# Designing an antibody Fv against an SseB N-terminal domain-containing protein

Target, a bacterial SseB protein N-terminal domain-containing protein: MAAFIKQANTYFVALYPQSGGSGRINFYCADDYRLYVIFTEDAASSTNTFNAGTKTGVAYADIVHFPYYIDLARNEKPVNVTFNPDATPPRFVIHSNEPIGEGEM

Starting Fv, numbered sequentially along each chain: VH: QVQLVQSGAEVKKPGSSVKVSCKASGGTFKKFDLSWVRQAPGQGLEWMGGIEVKKGATNYAQKFQGRVTITADESTSTAYMELSSLRSEDTAVYYCARGVPLNDQGTFFFGFGLDIWGQGTTVTVSS VL: QSALTQPASVSASPGQSITISCTGTSSDVRNLRLVSWYQQHPGKAPKLLIFDVNIRASGVSHRFSGSKSGNTASLTISGLQAEDEADYYCSSSPSGITIVFGTGTKVTVL

Computed backbone of the complex, before any changes:
């Protein structure tokens, strides 16, 4: 499956501060694509996946990095999701594609 | 293939308790998110509560808080729902159900819908 | 929070399309999160059709589709067939730790 990029249009955030902390960020992208980012304690031992039939990606991140994902989602417009199924492990990249604005100085 | 098999029908008196079992076969039980849903005769579906087996974390619908206890035994791959202080209006079919996995590796996060259902357990509370 | 609101019944002839609405309460940020749809034939356990608004569960016909606009989610059944006669329920998980079902809709195929 070839790598692809989809613009994220909306996102849902849940952070559960109870015992150990956990959370999720769901990125809802163009063409009904979506990426579920699962914030968990065992992220390093988990493998990112993509199901082409449901257009659904699952990625794993350590809960300590949650603020960085939120900062990106809130402050960068547009946000894009890139999937590379041939990477080891399969990789999602959540990134900006904003041109540098004259007023950003 | 994952299956959920529940314990048999029960007839109970008001004021007593019932404990319904739900045994899983297939999959990795400790990763499951399980819910208990009941349906009174001629009525709709009513979520009672659920458990994230890995964490042992339970959540209950407010209506059942204090009367329902949901547990899981990883060694037997079996979940349990116990409902106490039974009344005639607790007469219903009780289902256990598993949350839909997010991927083929069996990652679960509660709230994504219930894709595998047990056959149901009829509990009748008669005076 | 209370049950999600659905019409009590909907009917149509074979081959037609129907849409079933599911409306959350308008308290706070939203009750319509992680919307799912279930089909239930008499005497049977519910069957998951759609989850997270518009993802079809494995093996579910493309005649079933889901959508959401504002505080209303919709299930559309196109090309209605006799076996589609059943009760249909929506559900939502507003916080991701509880589940709330809709009131249910009986679909009759005329």
């Amino acid at each position: 499956m070839a790598a692809f990029i989809k613009q994220a249009n909306t996102y849902f955030v849940a952070l559960y501060p109870q015992s150990g902390g956990s959370g999720r960020i769901n990125f809802y992208c163009a063409d009904d694509y979506r990426l579920y980012v699962i914030f968990t304690e065992d992220a390093a031992s988990s493998t990112n996946t993509f199901n082409a039939g449901t257009k659904t990606g699952v990625a794993y991140a350590d809960i300590v990095h949650f603020p960085y994902y939120i900062d990106l989602a809130r402050n960068e417009k547009p946000v894009n999701v890139t999937f590379n199924p041939d990477a080891t492990p399969p990789r999602f990249v959540i990134h900006s594609n904003e041109p540098i604005g004259e007023g950003e100085m | 293939q994952v299956q959920l098999v529940q314990s048999g029908a029960e007839v109970k008196k008001p004021g007593s308790s019932v404990k319904v079992s739900c045994k899983a076969s297939g999959g990795t039980f400790k990763k499951f998110d399980l819910s208990w849903v009941r349906q009174a005769p001629g009525q709709g579906l009513e979520w009672m509560g659920g458990i994230e087996v890995k964490k042992g974390a339970t959540n209950y619908a407010q209506k059942f808080q204090g009367r329902v206890t949901i547990t899981a035994d990883e060694s037997t791959s079996t979940a349990y729902m116990e409902l106490s202080s039974l009344r005639s209006e607790d007469t219903a079919v009780y289902y256990c159900a598993r949350g839909v996995p997010l991927n083929d590796q069996g990652t679960f996060f509660f709230g994504f819908g219930l894709d595998i259902w047990g056959q149901g357990t009829t509990v009748t509370v008669s005076s | 929070q209370s049950a999600l609101t659905q019409p009590a019944s909907v009917s149509a002839s074979p081959g037609q399309s129907i849409t079933i609405s599911c409306t959350g309460t308008s308290s706070d940020v939203r009750n319509l999160r992680l919307v799912s749809w279930y089909q239930q034939h008499p005497g049977k356990a519910p069957k998951l059709l759609i989850f997270d608004v518009n993802i079809r569960a494995s093996g579910v016909s493309h005649r079933f589709s889901g959508s959401k606009s504002g505080n209303t989610a919709s299930l559309t059944i196109s090309g209605l067939q006799a076996e589609d006669e059943a009760d249909y329920y929506c559900s939502s998980s507003p916080s991701g730790i509880t589940i709330v079902f809709g009131t249910g809709t009986k679909v009759t195929v005329l």

All structures and outcomes here are computed predictions, with no binding measured.

## Round 1

Heavy-chain F110→E, light-chain N54→Y and light-chain I55→H are together predicted to diminish binding sharply. In the starting design, the backbone of F110 in CDR-H3 hydrogen-bonds to target R24. In CDR-L2, N54 hydrogen-bonds to target R34, and I55 rests against target R34 and T54. The variant cannot be placed reliably on the target, so its contacts are unknown, and the starting design remains the running best.

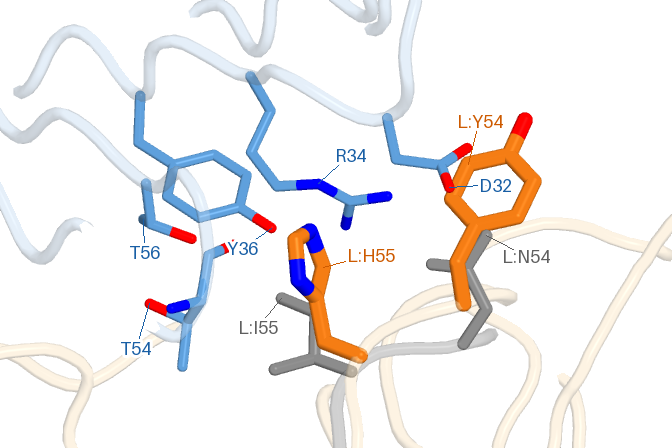
Light-chain I55→H and N54→Y near target D32, R34 and T54, with old side chains in gray, new ones in orange and target residues in blue. The close-ups each come from a single predicted structure, whose polar contacts are dashed; the text follows the consensus of the predictions, so the two can differ.

## Round 2

On its own, light-chain N54→Y is predicted to diminish binding. Tyrosine keeps the hydrogen bond to target R34, adds one to the backbone of target D32 and lies against both residues. Heavy-chain F109 also reaches target F12 and N26. These gains do not explain the decline, a reminder that more contacts need not make a better design. Asparagine stays.

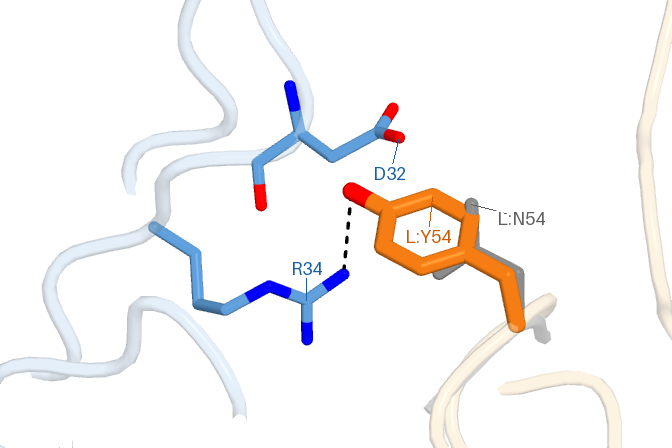
Light-chain N54→Y beside target D32 and R34.

## Round 3

A steep loss of binding is predicted for heavy-chain F112→L with light-chain D52→M and S95→N. In the running best, F112 lies against target R24 and Y36, while S95 only grazes target Y16. D52 forms a salt bridge with target R34 and hydrogen bonds to target Y28 and Y36, a network that uncharged methionine could not reproduce. That is a plausible cause, but no dependable binding mode emerges and the changes cannot be separated. None is kept.

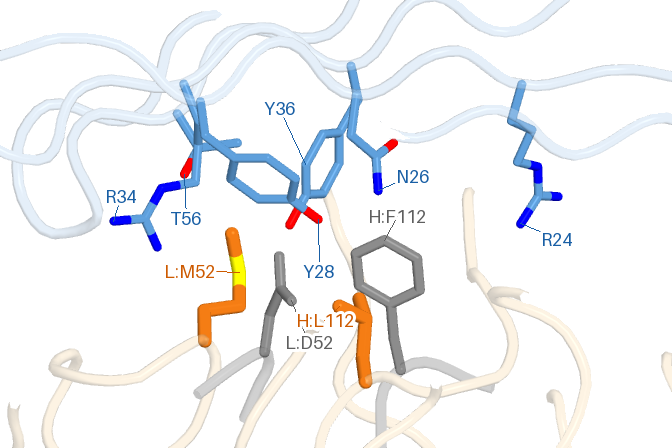
Light-chain D52→M and heavy-chain F112→L near target R24, Y28, R34 and Y36.

## Round 4

Heavy-chain T107→N and F110→L, with light-chain R56→G, are predicted to boost binding. Asparagine keeps threonine's hydrogen bond to target Y60 but gives up its contact with target I38. L110 lacks the former backbone hydrogen bond to target R24, and light-chain position 56 has no lasting contact before or after.

Elsewhere in CDR-H3, L102 now meets target V58 and Q105 settles against target T47. The loop may be better seated, though no single change can take the credit. This variant becomes the running best.

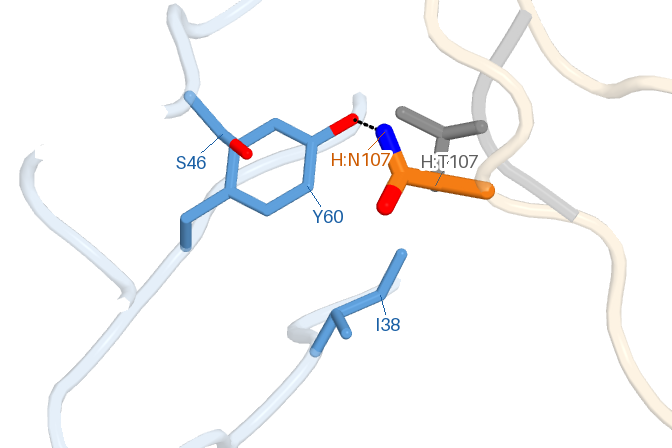
Heavy-chain T107→N near target I38, S46 and Y60.

## Round 5

Combining heavy-chain N107→V with light-chain I55→W and G96→V is predicted to diminish binding greatly. Valine cannot make the side-chain hydrogen bond that N107 offers target Y60. Tryptophan adds bulk where I55 meets target R34 and T54, and a branched side chain could distort CDR-L3 where the G96 backbone bonds to target Y16. With no trustworthy model of the complex, these remain possibilities. All are discarded.

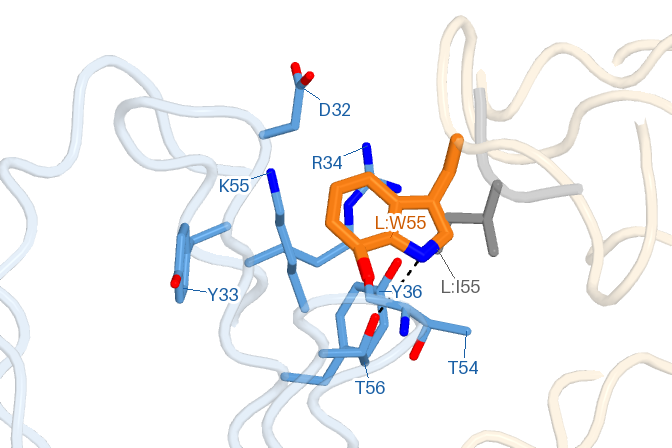
Light-chain I55→W near target R34, Y36 and T54.

## Round 6

Predicted binding falls steeply with heavy-chain L102→F and light-chain R33→L and P94→I. In the running best, L102 fits against target Y36 and V58. R33 in CDR-L1 lies against target F12, which P94 in CDR-L3 just brushes. The variant finds no convincing position, leaving it unclear which site objects, and the running best stands.

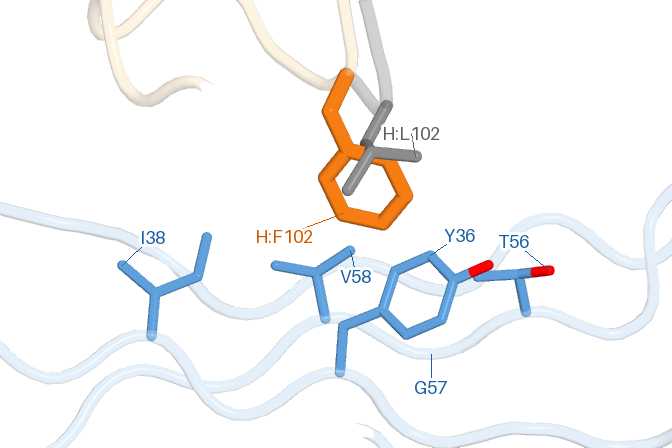
Heavy-chain L102→F near target Y36, I38 and V58.

## Round 7

Heavy-chain K55→R, in CDR-H2, is predicted to leave binding essentially unchanged. Lysine only skims target S19, S22 and T40, whereas arginine hydrogen-bonds to T40 and forms a salt bridge with target D42. Heavy-chain F109 also gains contact with target Y16. The new polar bonds may do little more than repay the cost of shedding water. Lysine is retained.

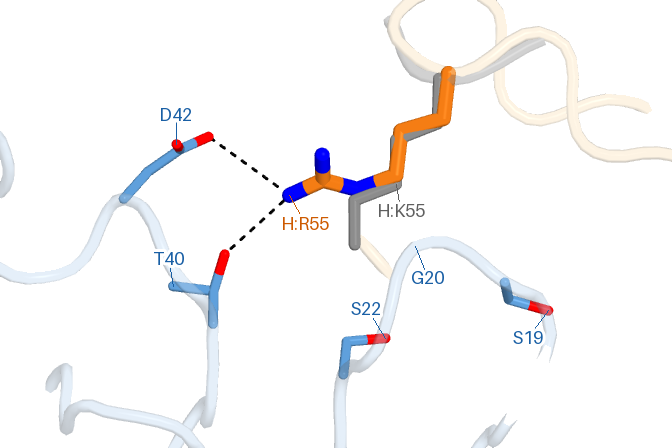
Heavy-chain K55→R near target S22, T40 and D42.

## Round 8

Together, heavy-chain K55→Y and Q105→D and light-chain I97→V diminish predicted binding. Tyrosine leans on target S22, and valine preserves isoleucine's contact with target Y16. Aspartate keeps the hydrogen bond to the backbone of target T47 but loses glutamine's snug fit against that residue. Heavy-chain N103 also loses its hydrogen bond to target T49. A looser hold on this threonine patch may be responsible, and the set is dropped.

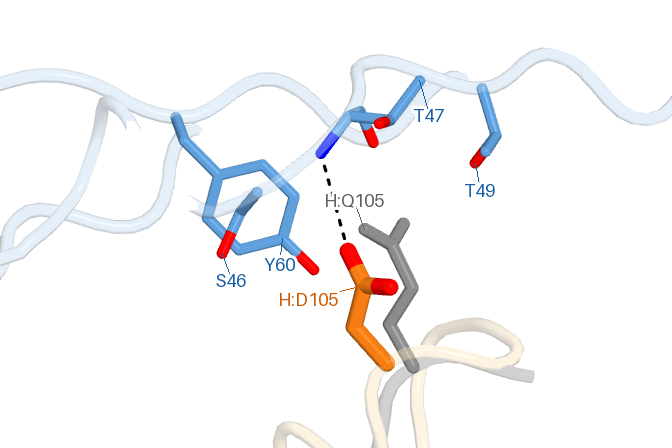
Heavy-chain Q105→D near target S46, T47, T49 and Y60.

## Round 9

Taken alone, heavy-chain L102→F is predicted to diminish binding severely. The ring contacts target I38 in place of leucine's partners, Y36 and V58. Although heavy-chain F109 gains target F12, heavy-chain K54 loses a salt bridge with target D42, N103 its hydrogen bond to target T49, and Q105 its close fit against target T47.

Phenylalanine seems to be the wrong shape for this site, unsettling the loop around it. It could by itself account for much of the loss in round 6. Leucine stays.

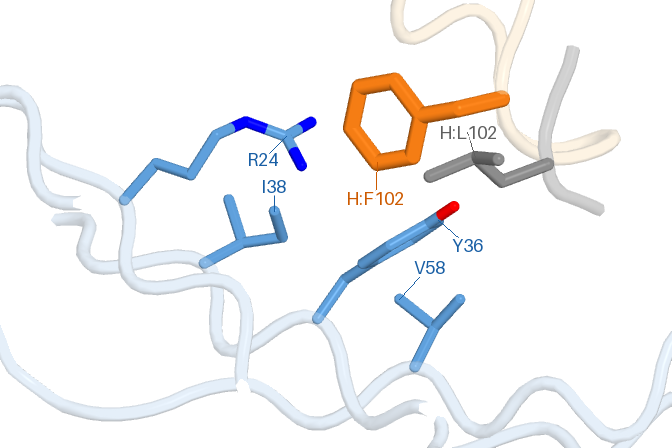
Heavy-chain L102→F among target R24, Y36, I38 and V58.

## Round 10

A boost in binding is predicted for heavy-chain E52→L. Neither residue at this CDR-H2 position touches the target consistently, so the effect appears indirect. Heavy-chain F108 gains contact with target Y60, and F109 with target Y16 and S22, while heavy-chain K54 loses its salt bridge with target D42. Replacing a carboxylate with a nonpolar side chain may help the CDR-H3 rings settle onto the target's strands. The variant is the new running best.

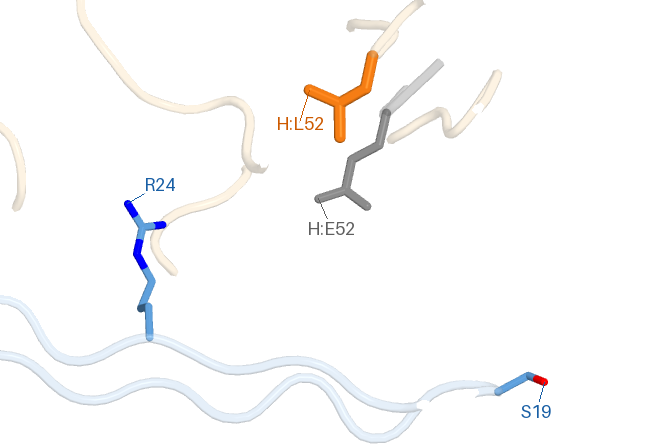
Heavy-chain E52→L with target S19 and R24.

## Round 11

Light-chain I97→D, in CDR-L3, is predicted to diminish binding drastically. Aspartate still touches target Y16, but heavy-chain F109 loses that tyrosine and F108 loses target I38 and Y60. New contacts from heavy-chain K55 to target S19 and from L102 to target I38 do not compensate. A charge beside Y16 probably disrupts the nonpolar cluster that isoleucine supports. I97 is kept.

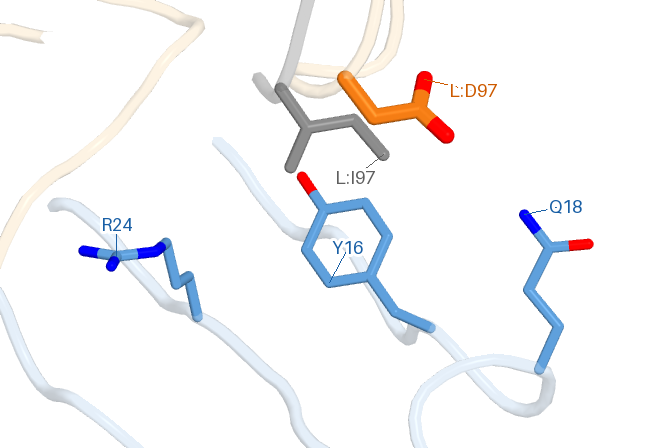
Light-chain I97→D near target Y16, Q18 and R24.

## Round 12

With heavy-chain F109→G, binding is predicted to diminish. The phenylalanine spans target Y16, S22, G23, R24 and I38, and glycine holds none of them. The light-chain G96 backbone also loses a hydrogen bond to target R24. Heavy-chain F112 gains contact with R24 and K54 recovers its salt bridge with target D42, but these apparently cannot replace a ring covering several strands. The running best is unchanged.

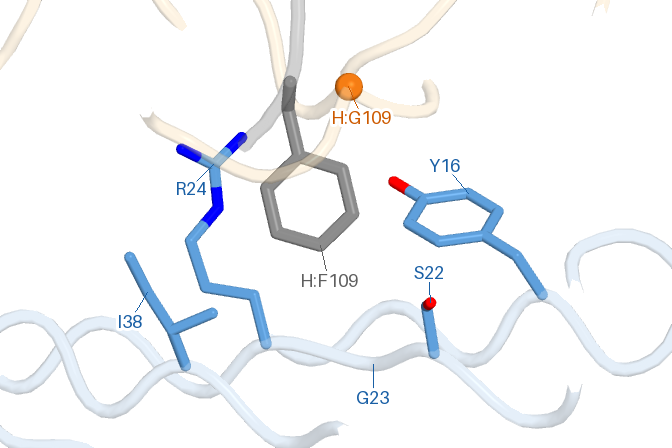
Heavy-chain F109→G over target Y16, S22, G23, R24 and I38.

## Round 13

Heavy-chain F108→G, joined by light-chain R33→Y and D52→S, brings a large drop in predicted binding. Glycine removes the ring that covers target I38, T40 and Y60. Serine lacks the charge that pairs D52 with target R34, and tyrosine replaces the arginine lying against target F12. No credible complex is obtained, so the loss cannot be apportioned. Nothing carries forward.

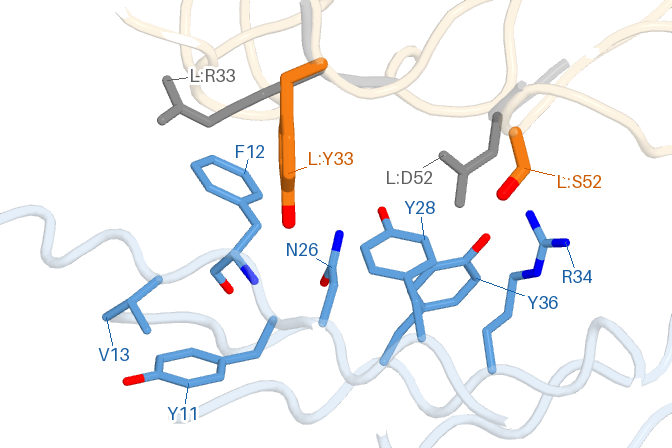
Light-chain D52→S and R33→Y near target F12, Y28, R34 and Y36, with the variant laid onto the earlier design's pose.

## Round 14

The combination of heavy-chain F109→Y with light-chain D52→G and G96→S is predicted to diminish binding heavily. Tyrosine adds a hydroxyl to the ring between target Y16 and I38, and serine may constrain the backbone that bonds to target R24. Glycine removes the carboxylate serving target Y28, R34 and Y36. The variant's placement is too uncertain to identify a cause, and the running best holds.

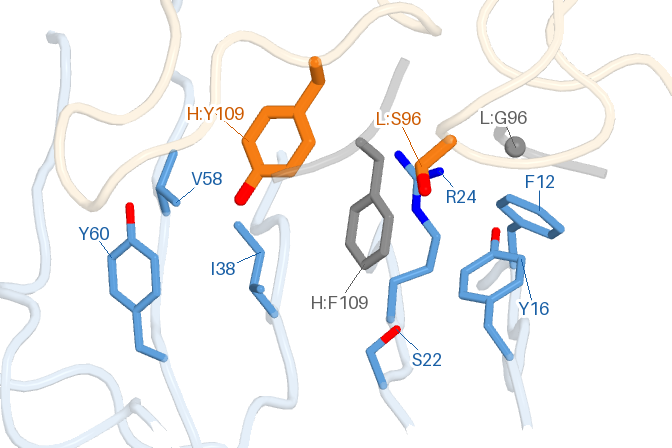
Heavy-chain F109→Y and light-chain G96→S near target Y16, R24 and I38, with the variant laid onto the earlier design's pose.

## Round 15

Binding is predicted to diminish with heavy-chain F109→W and F112→D and light-chain R33→D. Tryptophan keeps target Y16, R24 and I38 but not S22 or G23, and light-chain D33 still touches target F12. Heavy-chain D112 trades phenylalanine's contact with target Y36 for a salt bridge with target R24.

The Fv shifts. Heavy-chain L102 and D104 gain hydrogen bonds to target Y60 and S46, respectively, while N103 leaves target T49 and Y60 for I38. The new arrangement seems a poor exchange and is not adopted.

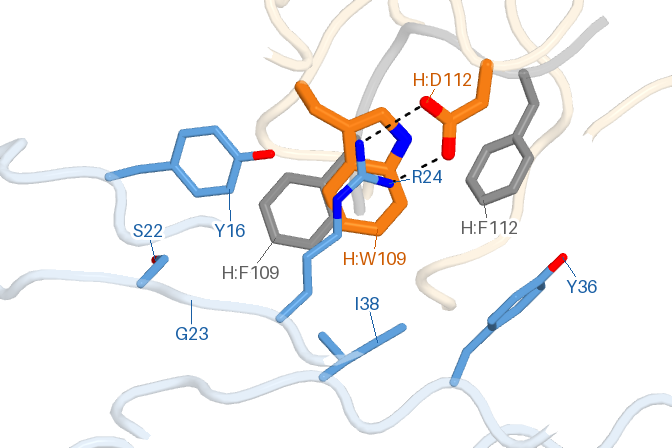
Heavy-chain F109→W and F112→D near target Y16, R24, Y36 and I38.

## Round 16

Heavy-chain K55→W, Q105→K and F112→D are predicted to diminish binding steeply. Tryptophan meets target S19, giving up the salt bridge that K55 now makes with target D42. K105 leaves target T47 for D42, S45 and S46, and D112 again swaps target Y36 for R24.

Once more the Fv moves, and heavy-chain N103 loses target T49 and Y60. F112→D is common to both shifted variants, which suggests, without isolating it, that this change pulls CDR-H3 out of place. The variant is set aside.

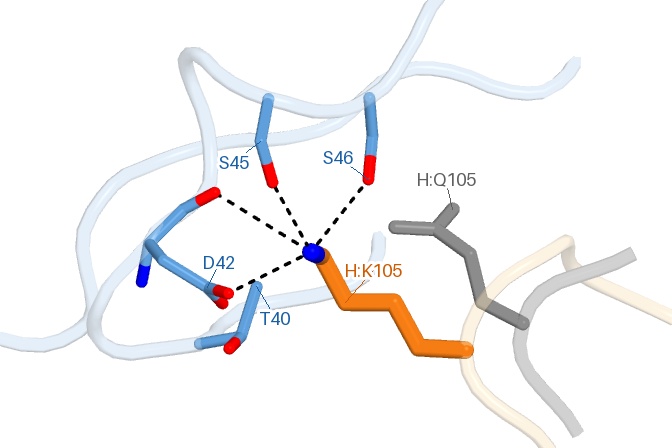
Heavy-chain Q105→K near target T40, D42, S45 and S46, with the old binder laid onto the new pose.

## Round 17

For heavy-chain N103→R and F109→L with light-chain D52→W, the prediction is greatly diminished binding. Arginine is much longer than the asparagine that bonds to target T49 and Y60, and leucine offers less surface than the ring over target Y16 and R24. Tryptophan puts uncharged bulk beside target R34. Any of these could matter, but the complex cannot be modelled with confidence. The running best remains.

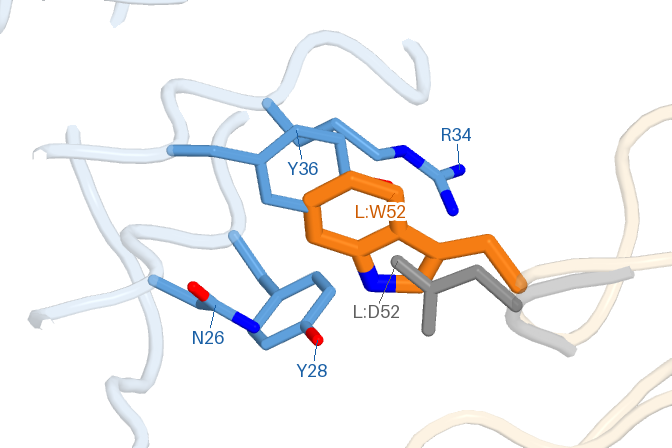
Light-chain D52→W near target N26, Y28, R34 and Y36, with the variant laid onto the earlier design's pose.

## The final design

The best design comes from round 10 and carries heavy-chain E52→L, T107→N and F110→L and light-chain R56→G. Together they are predicted to boost binding greatly over the start, although confidence in the modelled interface is only moderate.

Final Fv: VH: QVQLVQSGAEVKKPGSSVKVSCKASGGTFKKFDLSWVRQAPGQGLEWMGGILVKKGATNYAQKFQGRVTITADESTSTAYMELSSLRSEDTAVYYCARGVPLNDQGNFFLGFGLDIWGQGTTVTVSS VL: QSALTQPASVSASPGQSITISCTGTSSDVRNLRLVSWYQQHPGKAPKLLIFDVNIGASGVSHRFSGSKSGNTASLTISGLQAEDEADYYCSSSPSGITIVFGTGTKVTVL

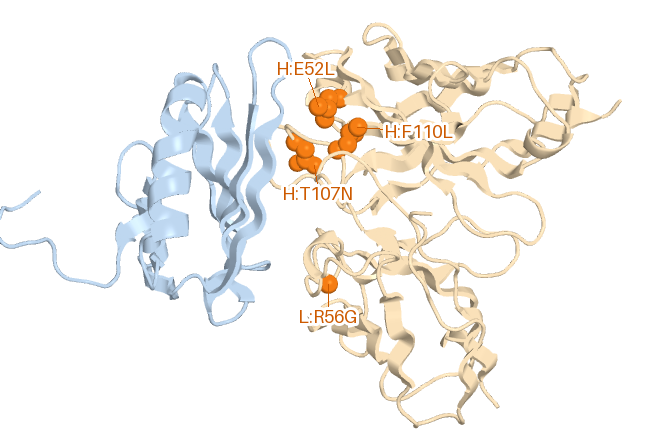
The final complex, with the target in pale blue, the binder in pale orange and side chains that differ from the start as orange spheres.

## What the predictions favor

The predictions favor nonpolar coverage of the target's strands, largely from CDR-H3. Heavy-chain F108 covers target I38, T40 and Y60, F109 stretches from target Y16 across R24 to I38, and L102 and F112 meet target Y36. Light-chain I97 adds an aliphatic contact with target Y16. Single changes support leucine over phenylalanine at heavy-chain 102, a ring over glycine at heavy-chain 109 and isoleucine over aspartate at light-chain 97. Leucine also beats glutamate at heavy-chain 52, without a steady contact of its own.

Polar sites appear to want well-placed amides and a carboxylate: heavy-chain N103 for target T49 and Y60, heavy-chain Q105 for target T47, light-chain N54 for target D32 and R34, and light-chain D52 for target Y28, R34 and Y36. Every variant lacking D52 is predicted to bind far more weakly, though each carries other changes too. Lysine and arginine serve about equally at heavy-chain 55, near target D42.

The predictions argue against aromatic bulk at heavy-chain 102 or light-chain 54, a negative charge beside target Y16, and new salt bridges that come at the expense of ring contacts or the hydrogen bonds to target T49 and Y60.